Interviewer: The target is a metallo-beta-lactamase domain-containing protein from Lactobacillaceae.

Target sequence: MIEHPKGLVLLDTGWNDLVRKSQWAELGLQVQINKAYLPAGWSIKEQLAELGYSDADLEVVLLSHLHSDHASGLPLVKHAKKFLVSEEEFEAGRKDKLRYIPKMWRDVTLTPFQYVNSQLGPFHRSFDLFNDGSIQMIWTPGHSAGLSSTLITGADGKSVLLASDTGYAQSSIEERKTQGISINQS

Starting binder: FNFRLILPLIDKDGRPAQLTIDSRGNLYASASASVDELVIKPDGTFTVIEGDRRYRLRTVDELLDFLRRR

Structure prediction before any mutation:
């Protein structure tokens, strides 16, 4: 979770706490190829409560992609003001019934965003959340069609990169990040 | 701008741990350090950049040990 001057930003939702009681209730047929792991205190509901927040305090929920381990927690944050996912990922989530469980977002309105040309990432495509460079969703497809990595930029060239599920070719991704996502370029 | 990133992690004992990163590159957990860049990979590993040095930390416990040594 990001405490930002423009509001609270949540990146991905993790597992619904229902998976502690029944993998089948949340995963359905995916249980044969996927298993949720949700230790005590790790649901987004528990983490928000620990910090003294509710889901209504969230300005935006960003989804790096819509696979179940990132989207399953959406019901726990349904009162957030906005839910953003890439257009490519939104369309993939409508078409691919093996890799996606659309019931996870049935109670929220996902708003697709478009990647635009930039100097960031292996394909030079990104989305700037607040149009100020502070939080940028970098197009890093491979694991899924619309998969984004999140670059959070601070003061004096400081940064955090959250490389969501982009690591199937780790050395290749790290090289592209060094070339395309170095934020110390002046 | 001023931000605070709050990340849930799991330590070697299976307990939730919290990593906080501020907009100045300070990492806070059980100890603290200042870094230039943090990469959090989906395989649960971390890359930390501190000036010209690059550190690959394979676990949450290695990250916590890295912070303690600072």
């Amino acid at each position: 979770m990001i405490e930002h001057p423009k509001g609270l930003v949540l990146l991905d939702t993790g597992w619904n706490d229902l998976v502690r009681k029944s993998q089948w209730a949340e995963l359905g047929l995916q249980v044969q190829i996927n298993k949720a792991y949700l230790p005590a205190g790790w649901s987004i509901k528990e983490q928000l409560a620990e910090l003294g927040y509710s889901d209504a305090d969230l300005e935006v929920v960003l989804l790096s992609h819509l696979h179940s381990d990132h989207a399953s927690g959406l019901p726990l944050v349904k009162h957030a003001k906005k839910f953003l996912v890439s257009e490519e990922e939104f369309e993939a989530g409508r078409k691919d019934k093996l890799r996606y469980i659309p019931k996870m977002w049935r109670d929220v309105t996902l708003t697709p965003f478009q990647y635009v040309n930039s100097q960031l990432g292996p394909f030079h495509r990104s989305f700037d959340l607040f149009n100020d460079g502070s939080i940028q969703m970098i197009w890093t497809p491979g694991h899924s069609a619309g998969l984004s990595s999140t670059l959070i930029t601070g003061a004096d060239g400081k940064s955090v990169l959250l490389a969501s599920d982009t690591g199937y070719a780790q050395s290749s991704i790290e090289e592209r990040k060094t070339q395309g996502i170095s934020i110390n370029q002046s | 701008f001023n931000f605070r990133l709050i990340l849930p992690l799991i330590d070697k004992d299976g307990r939730p741990a919290q990593l906080t990163i501020d907009s100045r590159g300070n990492l806070y957990a059980s100890a603290s350090a200042s870094v230039d860049e943090l990469v959090i990979k989906p395989d649960g590993t971390f890359t930390v950049i501190e000036g010209d040095r690059r550190y690959r930390l394979r676990t949450v416990d290695e990250l916590l040990d890295f912070l303690r040594r600072r």

Designer: Every structure and binding effect discussed here is a computational prediction, not a measurement.

Interviewer: What does the first trial, Leu9Tyr+Gly25Asp in the binder, do?

Designer: It is predicted to weaken binding. Tyr9 only grazes target Trp42, as leucine does, and Asp25 gives up glycine's faint contact with target Lys158. Binder Asp36 also loses its salt bridge to that lysine, and binder Ser23 its backbone hydrogen bond to target Ala155, which may explain the cost.

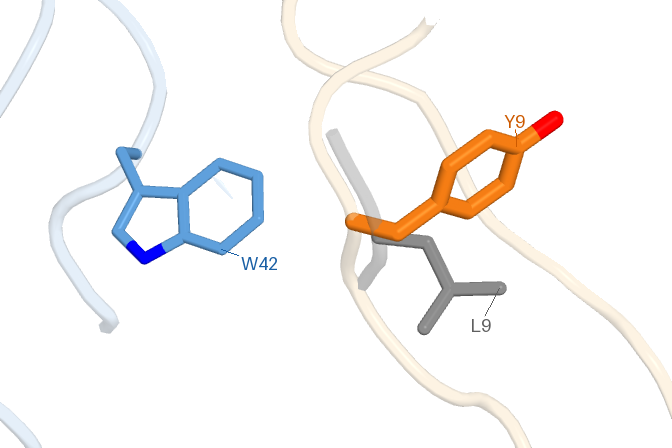
Leu9Tyr beside target Trp42, with the old side chain gray, the new one orange and the target's residues blue. Dashes in these pictures mark polar contacts in a single prediction; a bond that most other predictions lack is treated as absent in the text.

Interviewer: And Arg24Lys+Ser34Gln+Lys41Arg?

Designer: This comes out ahead in the prediction and becomes the parent sequence. Binder positions 24 and 34 still just brush target Lys158. Arg41 loses lysine's salt bridge to target Glu174, while binder Phe3 gains contact with target Val160. These contacts don't clearly explain the gain.

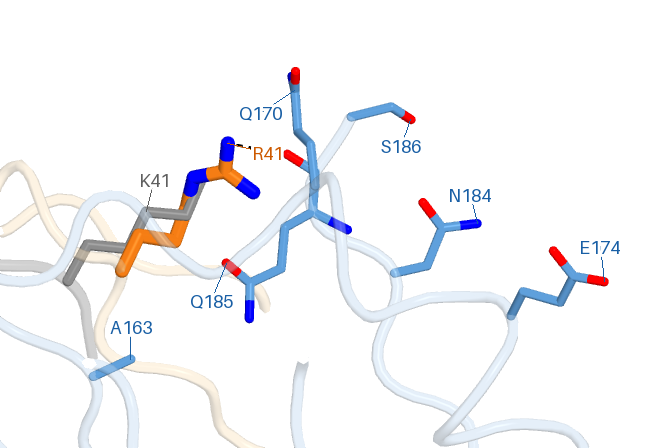
Lys41Arg with target Ala163, Gln170 and Glu174.

Interviewer: What about Ile6Arg+Ile21Val?

Designer: The pair is predicted to be very harmful, leaving no reliable binding arrangement. In the parent, Ile6 makes a backbone hydrogen bond to target Met1 and rests against target Leu51, while Ile21 meets target Val160. A charge at one hydrophobic contact and a shorter side chain at the other could each hurt.

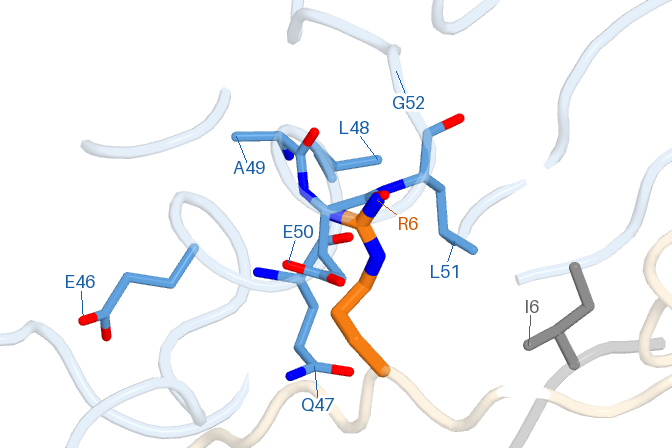
Ile6Arg laid onto the parent's pose, near target Gln47, Glu50 and Leu51.

Interviewer: How does Pro8Ile+Leu9Phe fare?

Designer: It falls far behind in the prediction. Ile8 lies against target Trp42 and Gln47, where proline only skims Gln47, and Phe9 stays marginal at Trp42. The binder shifts, however, so the added contact may come at the expense of the overall fit.

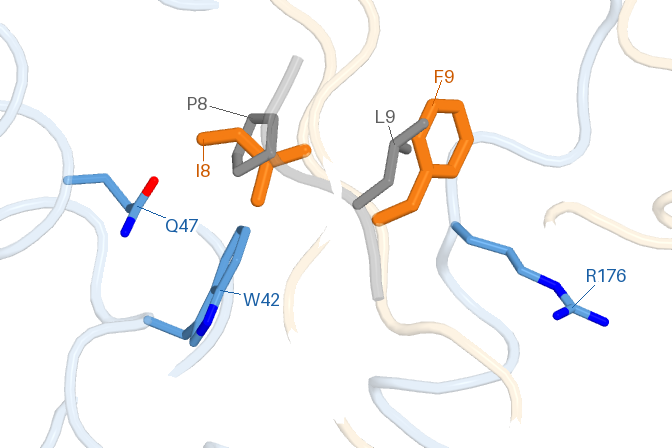
Pro8Ile+Leu9Phe with target Trp42, Gln47 and Arg176.

Interviewer: What happens with Arg4Lys+Ala17Val+Glu37Trp?

Designer: Binding is predicted to weaken sharply. Lys4 keeps the backbone hydrogen bond to target Glu3 but loses arginine's salt bridge, and position 17 still has no steady contact. Trp37 covers target Leu151, Ser159 and Leu161, far more than glutamate reaches, but the binder moves, perhaps to accommodate the ring.

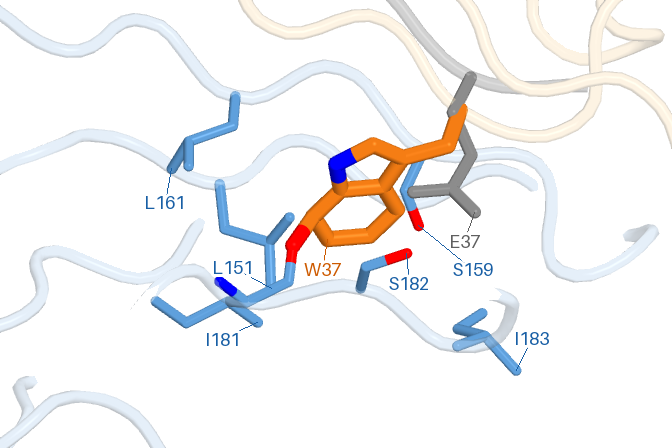
Glu37Trp with target Leu151, Ser159 and Leu161.

Interviewer: And Leu9Pro+Asp36Arg+Ile40Phe?

Designer: These are predicted to be very harmful, and no dependable complex emerges. Proline removes a backbone hydrogen-bond donor from a binder strand, and arginine reverses the charge facing target Lys158. Phenylalanine may crowd the spot where Ile40 meets target Leu162 and bonds to the backbone of target Leu161 and Ala163.

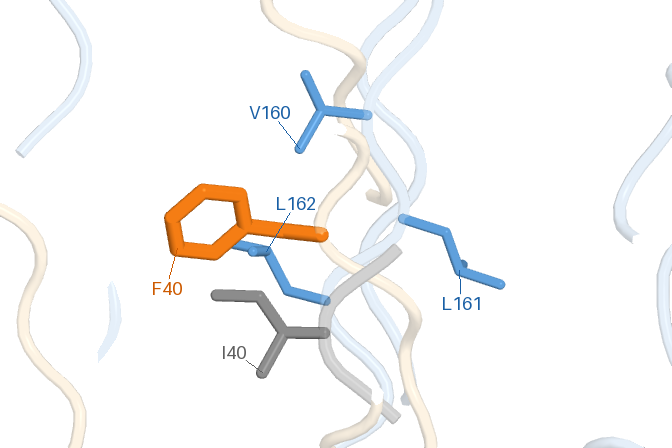
Ile40Phe laid onto the parent's pose, with target Val160, Leu161 and Leu162.

Interviewer: What does Phe1Tyr+Leu38Tyr do?

Designer: It comes out far behind in the prediction, with its placement unresolved. The parent's Phe1 sits against target Asp132, Gly133, Ser134 and Thr153. Its Leu38 bonds to the backbone of target Ser159 and Leu161 and contacts Val160 between them. Either site may lack room for tyrosine or a partner for its hydroxyl.

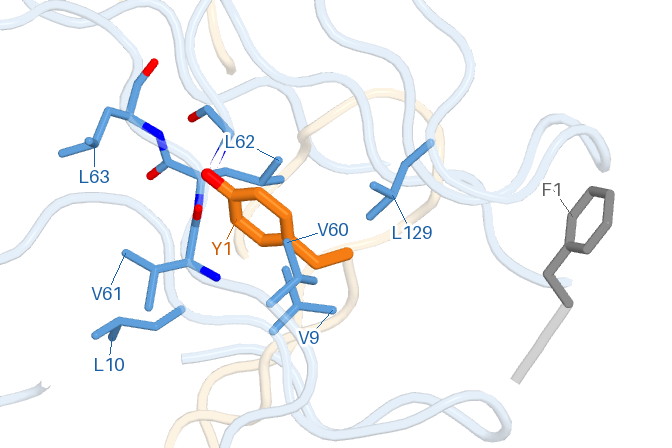
Phe1Tyr laid onto the parent's pose, with target residues including Val9, Leu10 and Leu62.

Interviewer: What about Asn2Gln+Glu37Asn+Arg41His?

Designer: They are predicted to weaken binding greatly, and the binder finds no trustworthy position. In the parent, Asn2 contacts target Pro5, while Glu37 and Arg41 only skirt the target. Such modest contacts don't explain so large a loss.

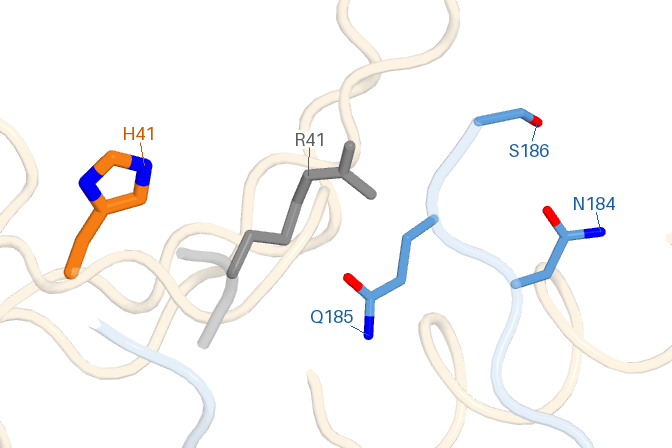
Arg41His laid onto the parent's pose, with target Asn184, Gln185 and Ser186.

Interviewer: And Phe3Met+Val39Ile?

Designer: The prediction puts this far behind. Phe3 spans target Ile152, Thr153, Gly154 and Val160; methionine keeps only Ile152 and turns toward target Ile2 and His4. Ile39 meets target Leu161 just as valine does. The binder shifts, suggesting that the aromatic ring helps seat it, though the two substitutions aren't separated.

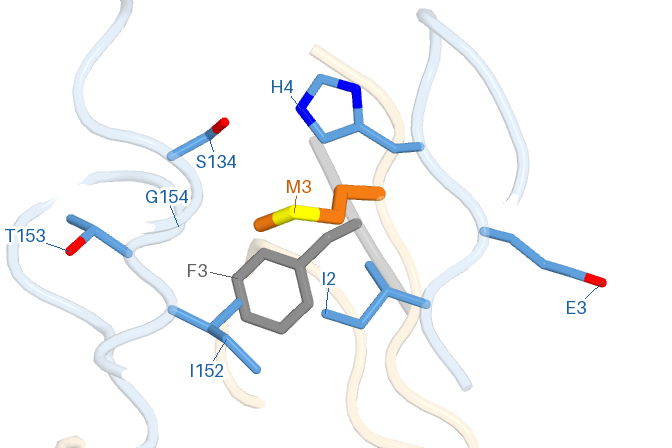
Phe3Met with target Ile2, His4, Ile152, Thr153 and Gly154.

Interviewer: How does Leu5Gly+Gln18Ile+Pro42Asp turn out?

Designer: It is predicted to be very harmful, with no convincing complex. Glycine removes the side chain that meets target Ile152, Val160 and Leu162, and tends to destabilize strands. Asp42 replaces a proline bonded to the backbone of target Asp165, possibly bringing like charges together. The parent's Gln18 only grazes target Leu51.

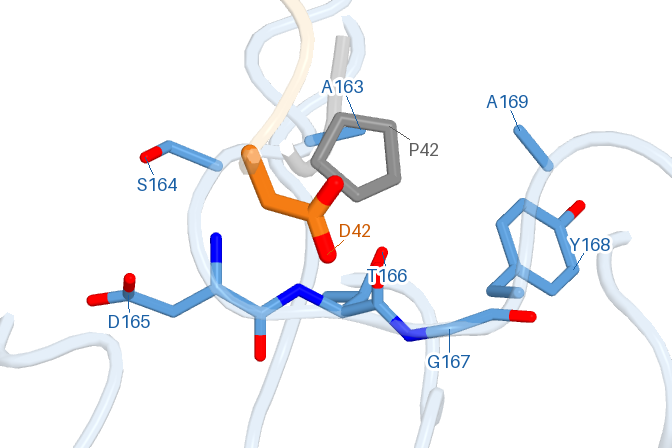
Pro42Asp laid onto the parent's pose, with target Ala163, Asp165 and Thr166.

Interviewer: What about Ala17Asn+Asp36Arg+Thr47Lys?

Designer: Predicted binding weakens severely, and the placement is uncertain. Binder Ala17 and Thr47 have no steady target contact, so suspicion falls on replacing Asp36's salt bridge with a positive charge beside target Lys158. Effects on the binder's own fold remain possible.

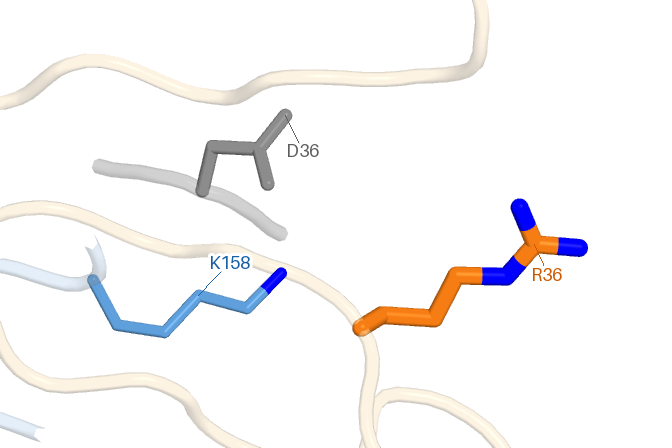
Asp36Arg laid onto the parent's pose, beside target Lys158.

Interviewer: And Pro8Arg+Gly25Ser+Arg41Asn?

Designer: This lands far behind in the prediction, without a credible arrangement. All three original residues touch the target only lightly, so lost contacts explain little. Proline and glycine have unusual backbone preferences, and the binder's shape may depend on them.

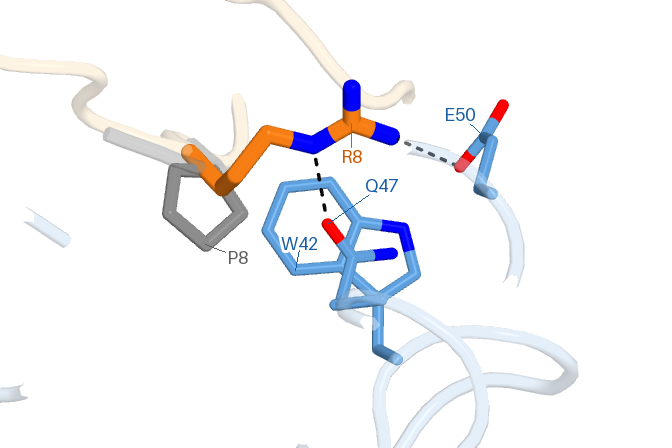
Pro8Arg with target Trp42, Gln47 and Glu50.

Interviewer: What comes of Arg4Glu+Leu9Ile+Leu38Ile?

Designer: The set is predicted to be very harmful and yields no reliable complex. Glu4 would face target Glu3 with a like charge where arginine forms a salt bridge. Ile38 branches close to the backbone, which might disturb pairing with target Ser159 and Leu161. The parent's Leu9 is peripheral.

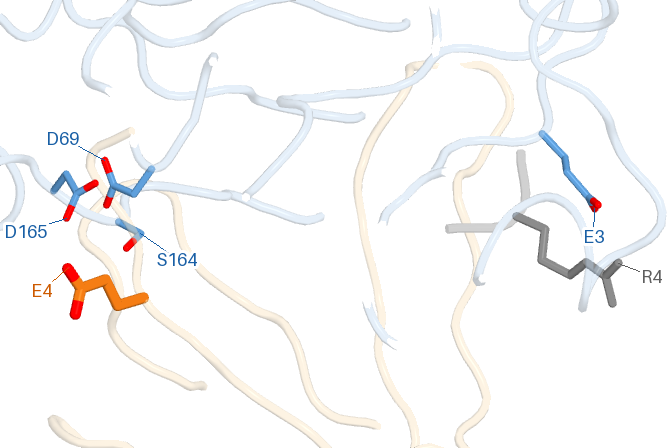
Arg4Glu laid onto the parent's pose, with target Glu3, Asp69 and Asp165.

Interviewer: And Ile21Leu+Asp36Trp+Leu38Phe?

Designer: They are predicted to weaken binding drastically, leaving the binder's position in doubt. Tryptophan cannot form Asp36's salt bridge with target Lys158. Binder Ile21 and Leu38 both contact target Val160, so reshaping one and enlarging the other may spoil that fit.

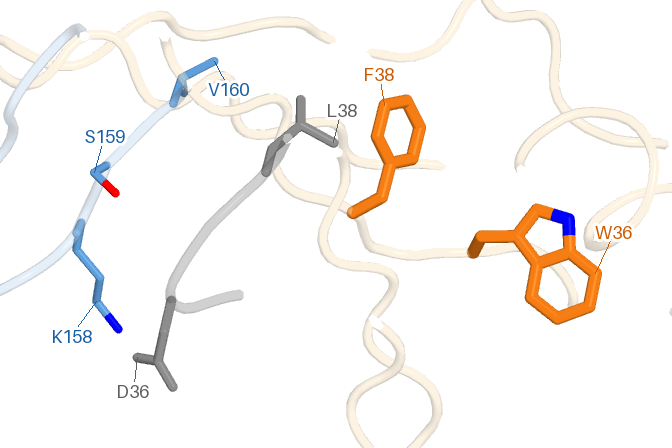
Asp36Trp+Leu38Phe laid onto the parent's pose, with target Lys158, Ser159 and Val160.

Interviewer: What does Phe1Ile+Glu37Lys+Arg41Asn do?

Designer: It trails far behind in the prediction. Ile1 keeps target Ser134 but trades Asp132, Gly133 and Thr153 for the target's His4 and Pro5, and the binder shifts. Lys37 and Asn41 remain marginal, so the lost ring is a plausible cause.

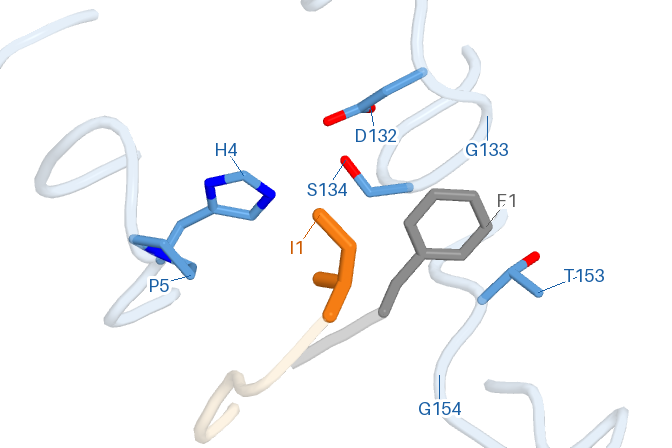
Phe1Ile with target His4, Pro5, Asp132, Ser134 and Thr153.

Interviewer: How about Lys24Gln+Arg41Phe+Pro42Ala?

Designer: This is predicted to strengthen binding, and it becomes the parent sequence. Phe41 lies against target Thr166, Ala169 and Gln170, whereas arginine hardly engages the target. Ala42 bonds to the backbone of target Ala163 instead of Asp165, plausibly using the amide hydrogen that proline lacks. Gln24 stays peripheral, and binder Glu37 gains a salt bridge to target Arg176. The credit can't be divided.

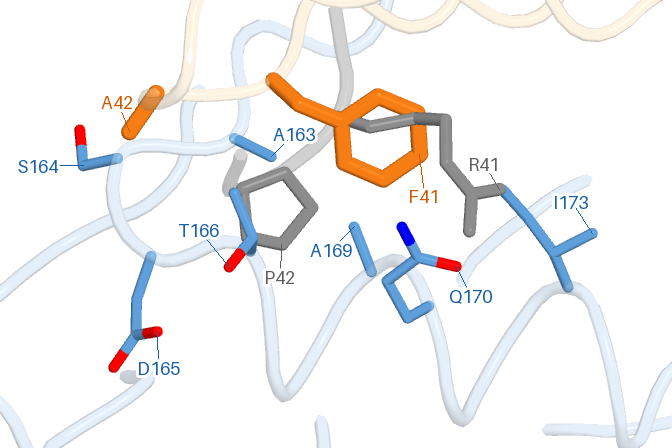
Arg41Phe+Pro42Ala with target Ala163, Thr166, Ala169 and Gln170.

Interviewer: And Leu9Met+Glu37Asn?

Designer: The pair is predicted to be helpful and is carried forward as the parent sequence. Met9 still just brushes target Trp42. Asn37 exchanges the salt bridge to target Arg176 for hydrogen bonds to target Ser159 and the backbone of target Gly157, which may suit its short amide. Glu37Asn also appears in the unfavorable eighth trial, so the surrounding sequence seems to matter.

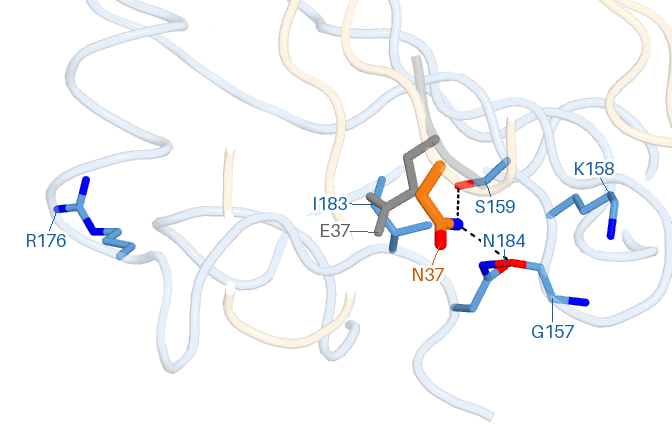
Glu37Asn with target Gly157, Ser159 and Arg176.

Interviewer: What about Gln24Asp+Leu27Glu+Leu38Ile?

Designer: It comes out far behind in the prediction, with no dependable placement. The parent's Gln24 skims target Ala155 and Lys158, and its Leu27 has no steady target contact, though a charge there could unsettle the fold. Ile38 again alters a residue paired with the backbone of target Ser159 and Leu161.

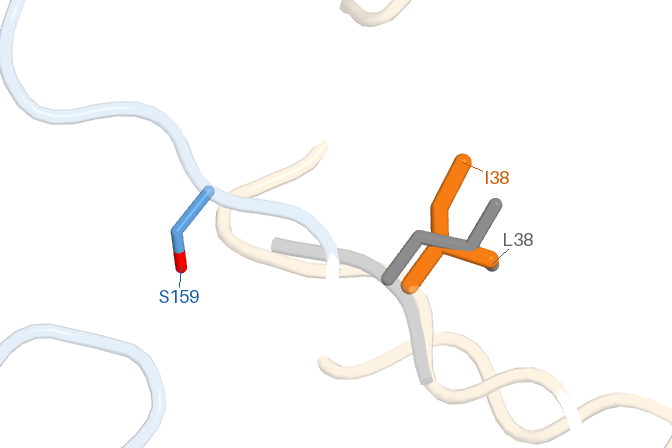
Leu38Ile beside target Ser159.

Interviewer: Which design is best overall?

Designer: The one from the seventeenth trial, far ahead of the start in the prediction and with a confidently modelled interface. It carries Leu9Met+Arg24Gln+Ser34Gln+Glu37Asn+Lys41Phe+Pro42Ala.

Final binder: FNFRLILPMIDKDGRPAQLTIDSQGNLYASASAQVDNLVIFADGTFTVIEGDRRYRLRTVDELLDFLRRR

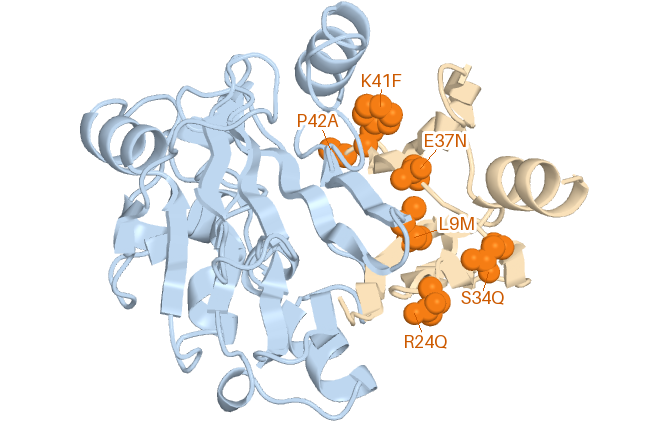
The final complex, with the target pale blue, the binder pale orange and side chains that differ from the start as orange spheres.

Interviewer: What does this target want from a binder?

Designer: The predictions favor backbone pairing along two target strands: binder Arg4 and Ile6 with target Glu3 and Met1, and binder positions 36, 38, 40 and 42 with the target stretch from Ser159 to Ala163. Binder Phe3, Leu5, Ile21 and Ile40 supply hydrophobic cover for target Ile152, Val160 and Leu162. Binder Phe1 sits by target Ser134 and Thr153, and binder Ile10 and Pro16 rest on target Trp42.

They also favor complementary charges, with binder Arg4 facing target Glu3 and binder Asp36 facing target Lys158. The later gains come with a short amide at binder position 37, an aromatic ring at 41 and alanine at 42.

Avoid reversing those charges, replacing the binder's Phe1, Phe3 or Leu38, or stripping its hydrophobic side chains. Extra contact is no guarantee of better predicted binding when the binder shifts. Since every trial combines substitutions, each single-position preference remains an inference.